# Designing a minibinder against an actinomycete protein

The starting design is an 81-residue helical minibinder set against a pyridoxamine 5'-phosphate oxidase N-terminal domain-containing protein from Actinomycetes.

Target sequence: MVEAFSELQREFFEFVADIKYSTMTTVDSRGRPRSRVLVPIWQVIDGRPVGWIATYRTPVKTAHLARNPHVTTSYWSPAQNAVYVDSVASWVDDHEVKREVWELYRQGSPPPVGYDPQTYWKKGPSDPEYHVLRLDPWRVQVLRGRDLATGRPARVWRAEGAA

Starting design: SEEDNDDFLSDETRKRVMKKVAEVLEDDPELQAIFLAALSDAGPSSTEADVVADIIEKAKKSGIDPEKLQDGLFILRMIVN

Here is the predicted structure of the unmutated complex.
């Protein structure tokens, strides 16, 4: 286990940029998981990872998150590289933050990291259908597929105070 | 409740998705037409997998570039998820 996120940060961003698409899992009122593909953008803020997801407020995930904000996002590639991020999710109400996230997606366009959010939200960052989830990770695991054969351990970061 | 809804395209959801697809794909009328046709053909018990399979079949018959089809399918997933 690493003490600081900076110790795994380079591989984390390498794999997220290479894979791009994550599977995000939410939990229903009975504790059952449901997954879909979303495209997070990640930053390091005050030495900690933060994720942002531009998305719609579709019924299933919105209902799940209203009752249980815990999510996991996972990345997997055929090279057997993997990233697992366990987070608390919250909707962003602050319009200034939503505009900043819009710019993060736009600056990451063209691929591999972002996409042009104007494609989905024609009225720009004030489009009423444009919504942002904030992910606050408490655990990040990064695994390089080649390390499976060499016995190098997977790298794990945990937020301080995570139980 | 909304959290257990497996009816991918209830009448209201299908109308919303078709409207959004028409808007998002406005600059690619060939791809737009294929996606809208598959959404219109979907029945009340159709799943996302059923709609995607129909899109793929229609796209093959029209000779759509596979990479372009992949991009369009991702757009649909973004709209419905």
């Amino acid at each position: 286990m690493v003490e600081a996120f900076s110790e795994l940060q380079r591989e984390f961003f390498e794999f997220v940029a290479d894979i791009k698409y994550s599977t995000m899992t939410t939990v229903d009122s009975r504790g059952r998981p449901r997954s879909r593909v979303l495209v997070p953008i990640w930053q390091v803020i005050d030495g900690r990872p933060v994720g942002w997801i531009a998305t719609y407020r579709t019924p299933v995930k919105t209902a799940h998150l209203a009752r249980n904000p815990h999510v996991t996002t996972s990345y997997w590639s055929p090279a057997q590289n993997a990233v697992y991020v366990d987070s608390v999710a919250s909707w962003v109400d602050d319009h200034e933050v939503k505009r900043e996230v819009w710019e993060l997606y736009r600056q990451g366009s063209p691929p591999p990291v972002g996409y042009d959010p104007q494609t989905y939200w024609k009225k720009g960052p004030s489009d009423p259908e444009y919504h942002v989830l904030r992910l606050d990770p408490w655990r990040v695991q990064v695994l390089r597929g080649r390390d499976l054969a060499t016995g190098r351990p997977a790298r794990v970061w945990r937020a301080e105070g995570a139980a | 409740s909304e959290e257990d809804n497996d009816d991918f395209l209830s009448d209201e959801t299908r109308k919303r998705v078709m409207k959004k697809v028409a808007e998002v794909l406005e600059d690619d009328p060939e791809l737009q037409a294929i996606f809208l046709a598959a959404l219109s053909d979907a029945g009340p018990s159709s799943t996302e997998a059923d709609v995607v399979a129909d899109i793929i079949e229609k796209a093959k018959k029209s000779g759509i570039d596979p990479e372009k089809l992949q991009d369009g399918l991702f757009i649909l997933r973004m709209i419905v998820n």

The binder's acidic N-terminal loop hydrogen-bonds to target Ser29 through Glu3 and pairs Asp4 and Asp6 with target Arg32 and Arg34. Helix 1 places Lys20 and Glu23 near target Glu129, and Val24 against target Thr119 and Tyr120. Helix 4 lays Phe74, Ile75, Met78 and Ile79 on a tyrosine-rich surface, and the terminal Asn81 rests against target Arg36.

All structures and binding changes here are computed, not measured. Each variant is built on and compared with the reference, the best design so far.

1. Is there any binding penalty from D4Y/N81D? Yes, a penalty is predicted. Tyr4 gives up the salt bridge to target Arg32, and neighbouring Glu3 loses contacts with target Ser29 and His64. Asp81 gains a salt bridge to target Arg36, but its backbone no longer hydrogen-bonds to target Lys61. Either end of the binder could be responsible, and neither edit is kept.

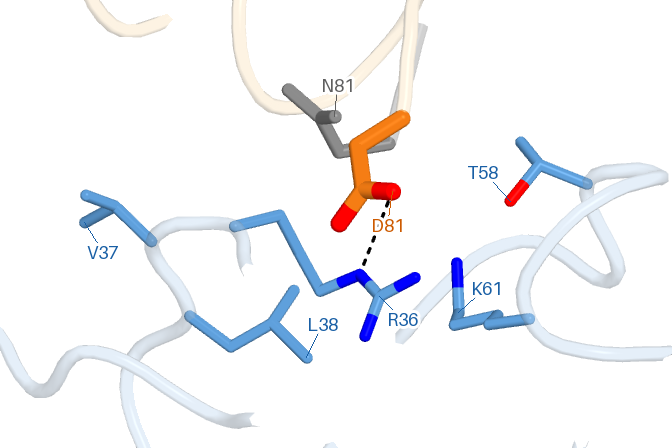
N81D, with the old side chain in gray, the new one in orange, and target Arg36, Thr58 and Lys61 among the residues in blue. These views use one predicted model apiece and draw its polar contacts as dashes; the description keeps to bonds found in a majority of the models.

2. Can you tell whether E23D/F74Y affects binding? It seems to: predicted binding weakens. The shorter Asp23 escapes the like charge of target Glu129 and leans on target Lys122. Tyr74 keeps the ring's contacts with target Tyr21 and Val39, reaches target Val37, and hydrogen-bonds to the target backbone at Val39. These changes look favorable and do not explain the loss.

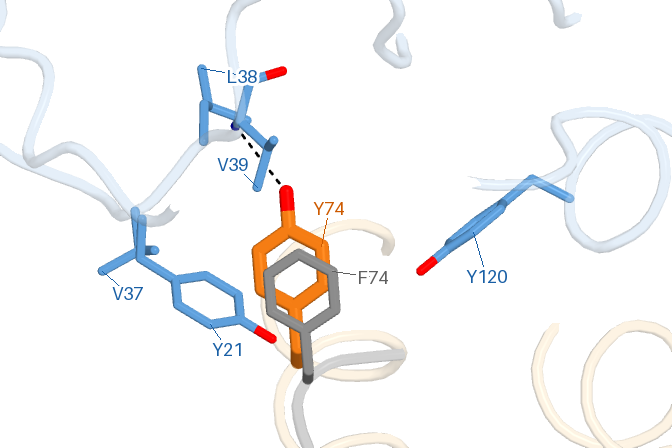
F74Y among target Tyr21, Val37, Val39 and Tyr120.

3. Does E2F/R16F weaken or strengthen binding? It weakens it, in the prediction. Phe2 lies on target Pro59 as the glutamate does. Phe16 settles against target Tyr56 and Glu129, whereas the arginine only grazes target Thr58. The added contact brings no net benefit, perhaps because these partly polar surroundings suit charged side chains better than rings.

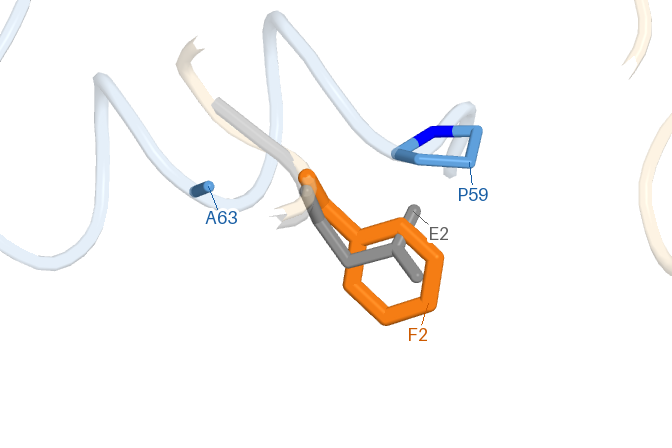
E2F beside target Pro59 and Ala63.

4. Is the interaction likely to be reinforced by E23M/R77Q? No, it is predicted to stay about as it is. Met23 removes a negative charge near target Glu129 but only brushes target Lys122. Gln77 turns a marginal contact with target Val37 into a hydrogen bond to that residue's backbone. Together these bring no clear gain, so the starting design remains the reference.

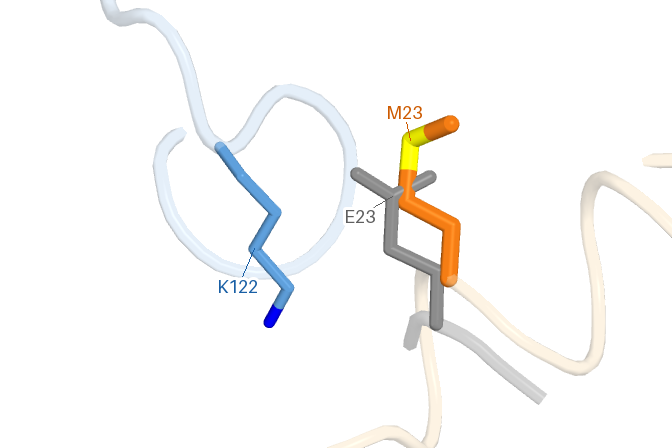
E23M beside target Lys122.

5. Does binding survive K20F/E26F intact? No, modelled binding weakens sharply. Lys20 lies along target Tyr56 and forms a salt bridge with target Glu129, while Glu26 just reaches target Lys122. Neither phenylalanine finds a lasting contact. Position 20 has more to lose and is the likelier cause, since lysine offers both a hydrocarbon stem for packing and a charged tip.

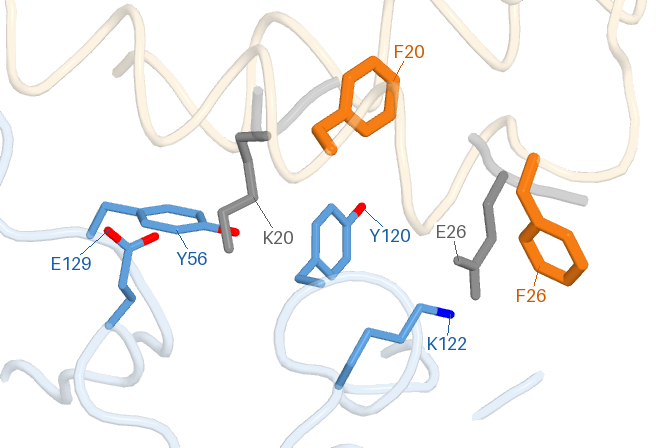
K20F/E26F with target Tyr56, Tyr120, Lys122 and Glu129.

6. Is the D4K/F74Y variant going to bind worse? Yes, it is expected to. Lys4 brings a positive charge to an arginine-rich patch, the salt bridge to target Arg32 disappears, and binder Glu3 lets go of target Ser29. Tyr74 still meets target Tyr21 and Val39. The loosened loop echoes variant 1 and suggests that Asp4 anchors it, although F74Y may share the blame.

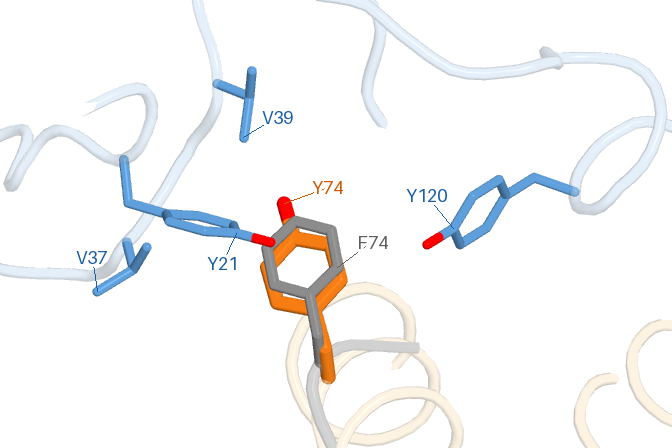
F74Y with target Tyr21, Val37, Val39 and Tyr120.

7. Does F74I/N81E carry any binding penalty? Yes, a large predicted one. Ile74 leaves target Tyr21 and Val39 for target Tyr120. Glu81 retains the asparagine's contact with target Arg36 and its backbone hydrogen bonds to target Thr58 and Lys61. The visible change is at position 74, but the contacts alone do not account for so large a drop.

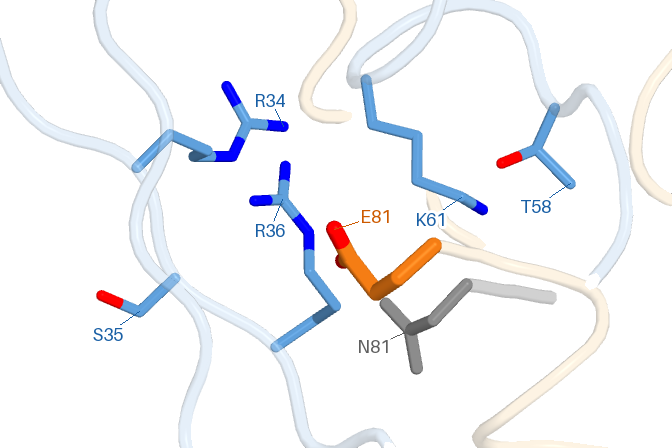
N81E near target Arg34, Arg36, Thr58 and Lys61.

8. Does F74W/N81R affect how the binder holds the target? It appears to: computed binding falls steeply. Trp74 spreads onto target Val37, Leu38 and Tyr120, while binder Met78 shifts from target Tyr120 to target Tyr56. Arg81 sets a positive charge beside target Arg36 and loses the backbone hydrogen bond to target Lys61. Crowding by the larger ring and charge repulsion are both plausible causes.

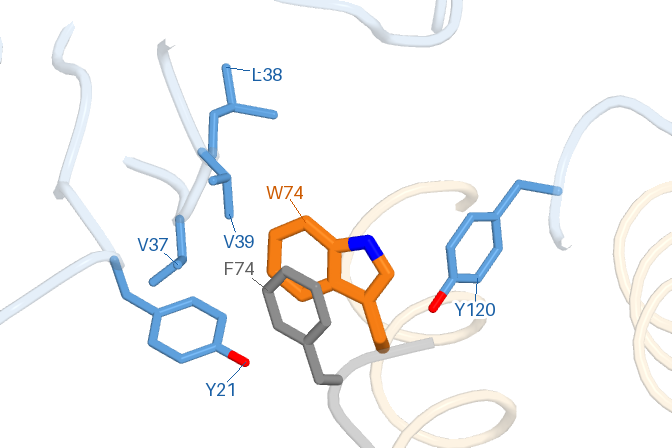
F74W among target Tyr21, Val37, Leu38, Val39 and Tyr120.

9. Does D6E/F74V strengthen or weaken binding? Neither; predicted binding is about steady. Glu6 preserves the salt bridge to target Arg34, so either acid seems to serve. Val74 gives up the ring's packing and only skims target Tyr21 and Tyr120. That packing therefore looks dispensable, which shifts suspicion in variants 7 and 8 toward the edits at Asn81.

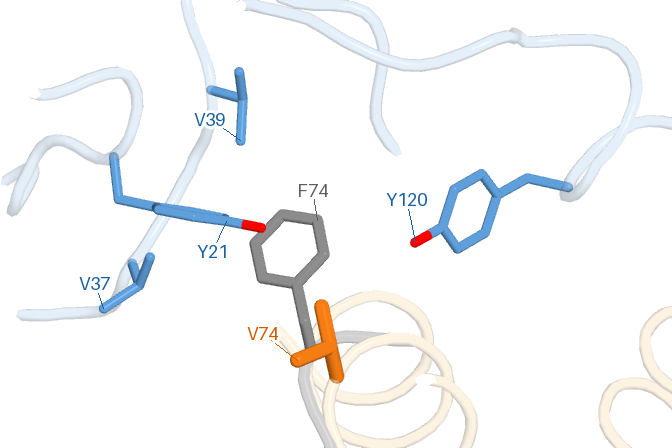
F74V with target Tyr21, Val37, Val39 and Tyr120.

10. Is E3D/F74Q likely to reinforce the interaction? No, the prediction leaves it much the same. Asp3 keeps the hydrogen bonds to target Ser29, though it loses the one to target His64 and sits near the like charge of target Asp28. Binder Asp7 gains a salt bridge to target Arg34. Gln74 makes only glancing contact, again suggesting that no ring is required there.

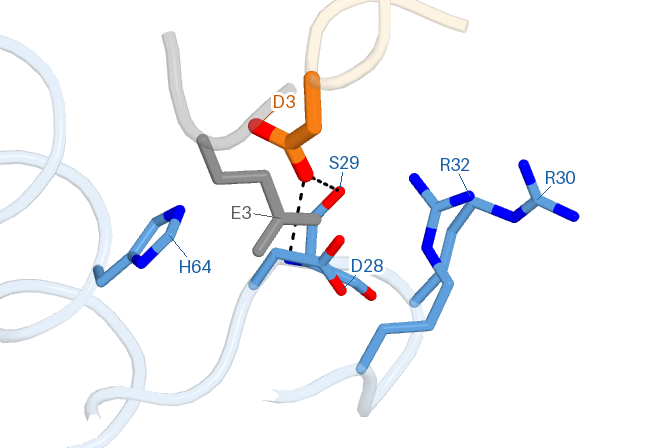
E3D near target Asp28, Ser29 and His64, with the old binder laid onto the new pose.

11. Does binding come through K20R/E23K intact? Yes, and it is predicted to improve. Arg20 keeps the contact with target Tyr56 and the salt bridge to target Glu129. Lys23 replaces repulsion from that same glutamate with another salt bridge, and also touches target Lys122. Better charge matching probably explains the gain, though neither edit is tested alone. Both are carried forward in the new reference.

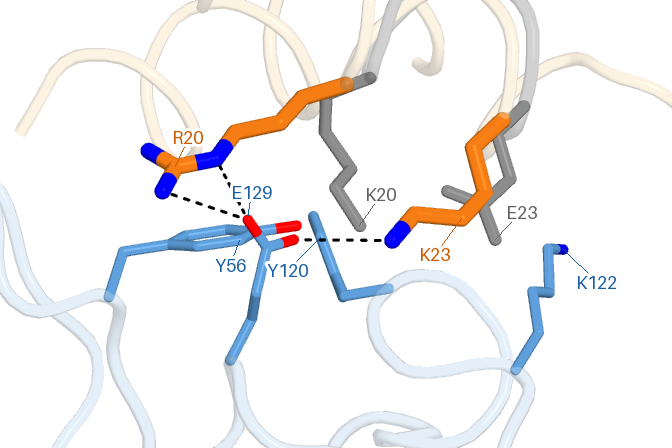
K20R/E23K with target Tyr56, Tyr120, Lys122 and Glu129.

12. Will the R20V/N81D variant bind worse? Yes, far worse, according to the prediction. Val20 still touches target Tyr56 but cannot pair with target Glu129. Asp81 rearranges the terminus, losing a hydrogen bond to the target backbone at Val37 and bonding to it at Val60 and Lys61. The new bonds evidently do not compensate, and both positions have figured in earlier losses.

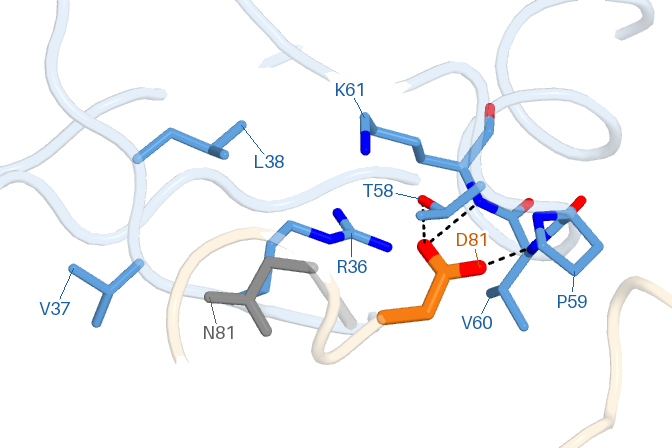
N81D among target Arg36, Val37, Thr58, Val60 and Lys61.

13. Is there a binding penalty from S45K/I75K? None; the prediction shows a bonus. Position 45 has no stable contact before or after. Lys75 keeps the isoleucine's contact with target Tyr120 and extends to target Thr119, plausibly through its long stem. Elsewhere, binder Asp4 and Glu26 gain salt bridges to target Arg30 and Lys122, respectively. The credit cannot be divided, and both edits join the reference.

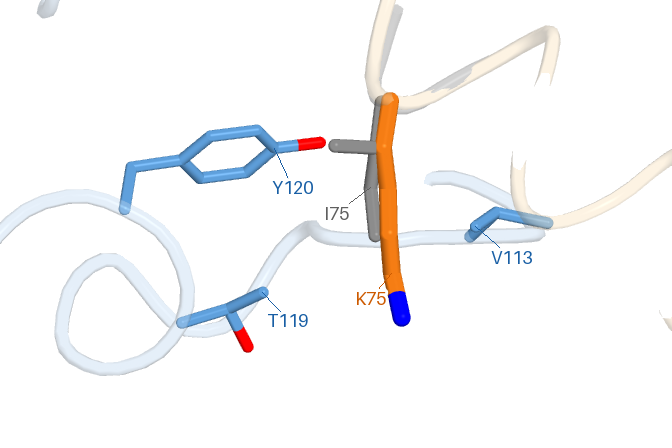
I75K beside target Val113, Thr119 and Tyr120.

14. Can you tell whether I79A/V80P changes binding? It seems to: predicted binding weakens greatly. In the reference, Ile79 rests on target Tyr56 and Val80 lightly touches target Thr58. The variant cannot be placed reliably on the target, so its contacts are unknown. Alanine removes hydrophobic bulk and proline lacks the backbone NH that a helix uses, so the pair may unsettle the end of helix 4.

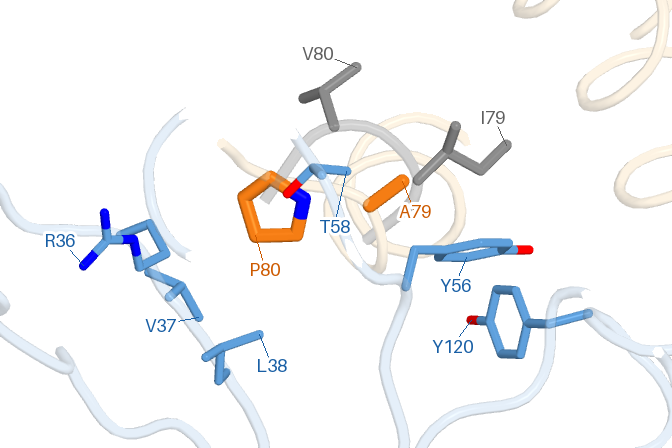
I79A/V80P with target Arg36, Val37, Tyr56 and Thr58.

15. Does K23S/K75R weaken or strengthen binding? Neither; modelled binding holds about level, and the reference stands. Arg75 covers target Thr119 and Tyr120 as lysine does. Ser23 gives up the salt bridge to target Glu129 and scarcely reaches target Lys122. Unless Arg75 is compensating, that bridge matters less than variant 11 might suggest.

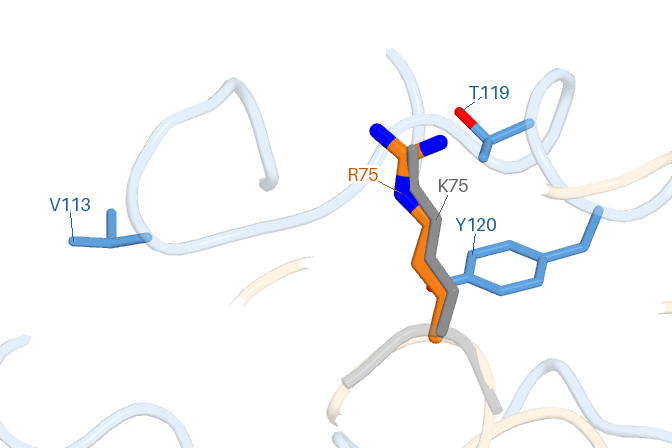
K75R beside target Val113, Thr119 and Tyr120.

16. Is the interaction likely to be reinforced by V24S/K75Y? No, it is predicted to be badly undermined. Ser24 trades nonpolar contact with target Tyr120 for a hydrogen bond to its backbone. Tyr75 keeps target Tyr120 but loses target Thr119, and the salt bridge to target Lys122 passes from binder Glu26 to Asp27. Poorer packing around target Tyr120 is a reasonable explanation, with either edit possibly at fault.

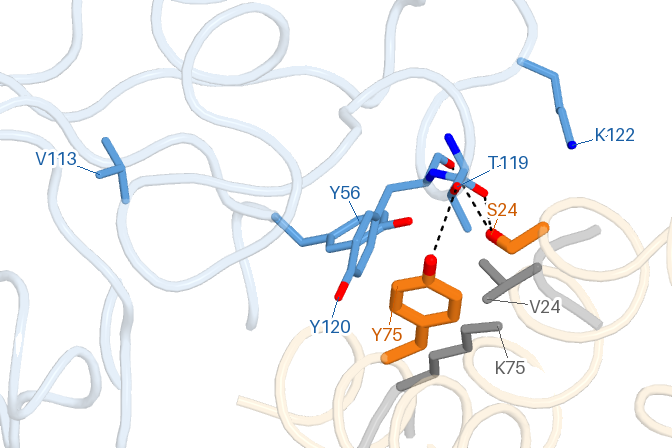
V24S/K75Y with target Tyr56, Thr119, Tyr120 and Lys122.

The best design is variant 13, which carries K20R/E23K/S45K/I75K. It has a confidently modelled interface and is predicted to bind far better than the start.

Final design: SEEDNDDFLSDETRKRVMKRVAKVLEDDPELQAIFLAALSDAGPKSTEADVVADIIEKAKKSGIDPEKLQDGLFKLRMIVN

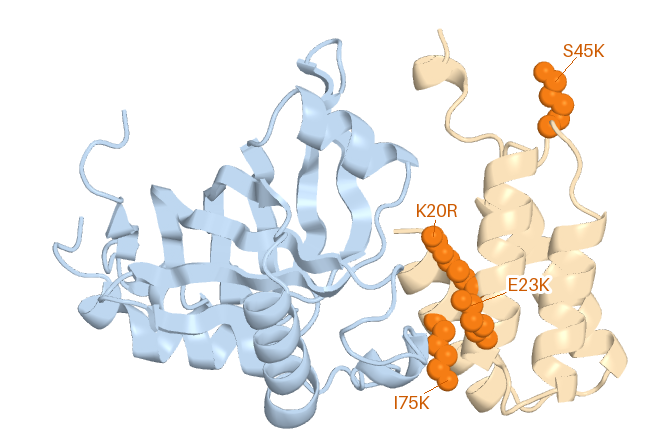
The final complex, with the target in pale blue, the binder in pale orange, and the side chains changed by K20R/E23K/S45K/I75K as orange spheres.

Because the edits come in pairs, preferences at single positions are inferences. In the binder's N-terminal loop, the predictions favor acids: at position 3 for hydrogen bonds to target Ser29, and at 4 and 6 to meet target Arg30, Arg32 and Arg34. Either acid appears acceptable at 3 and 6. On helix 1 they favor a long positive side chain at 20, spanning target Tyr56 and Glu129, and a nonpolar Val24 on target Tyr120. Lysine fits at 23 but seems replaceable, and nearby Glu26 pairs with target Lys122.

On helix 4 the predictions favor lysine or arginine at 75, across target Thr119 and Tyr120. Hydrophobic Met78 and Ile79 cover target Val37, Tyr120 and Tyr56, and a neutral Asn81 hydrogen-bonds to target Val37, Thr58 and Lys61. Position 74 tolerates valine or glutamine, whereas tyrosine, tryptophan and isoleucine appear there only in variants with weaker predicted binding.

The predictions argue against removing the charge at binder position 4 or 20, putting a charged side chain at 81, or combining alanine at 79 with proline at 80. They also disfavor new aromatic side chains: every variant that introduces one fares worse, even when it gains contacts.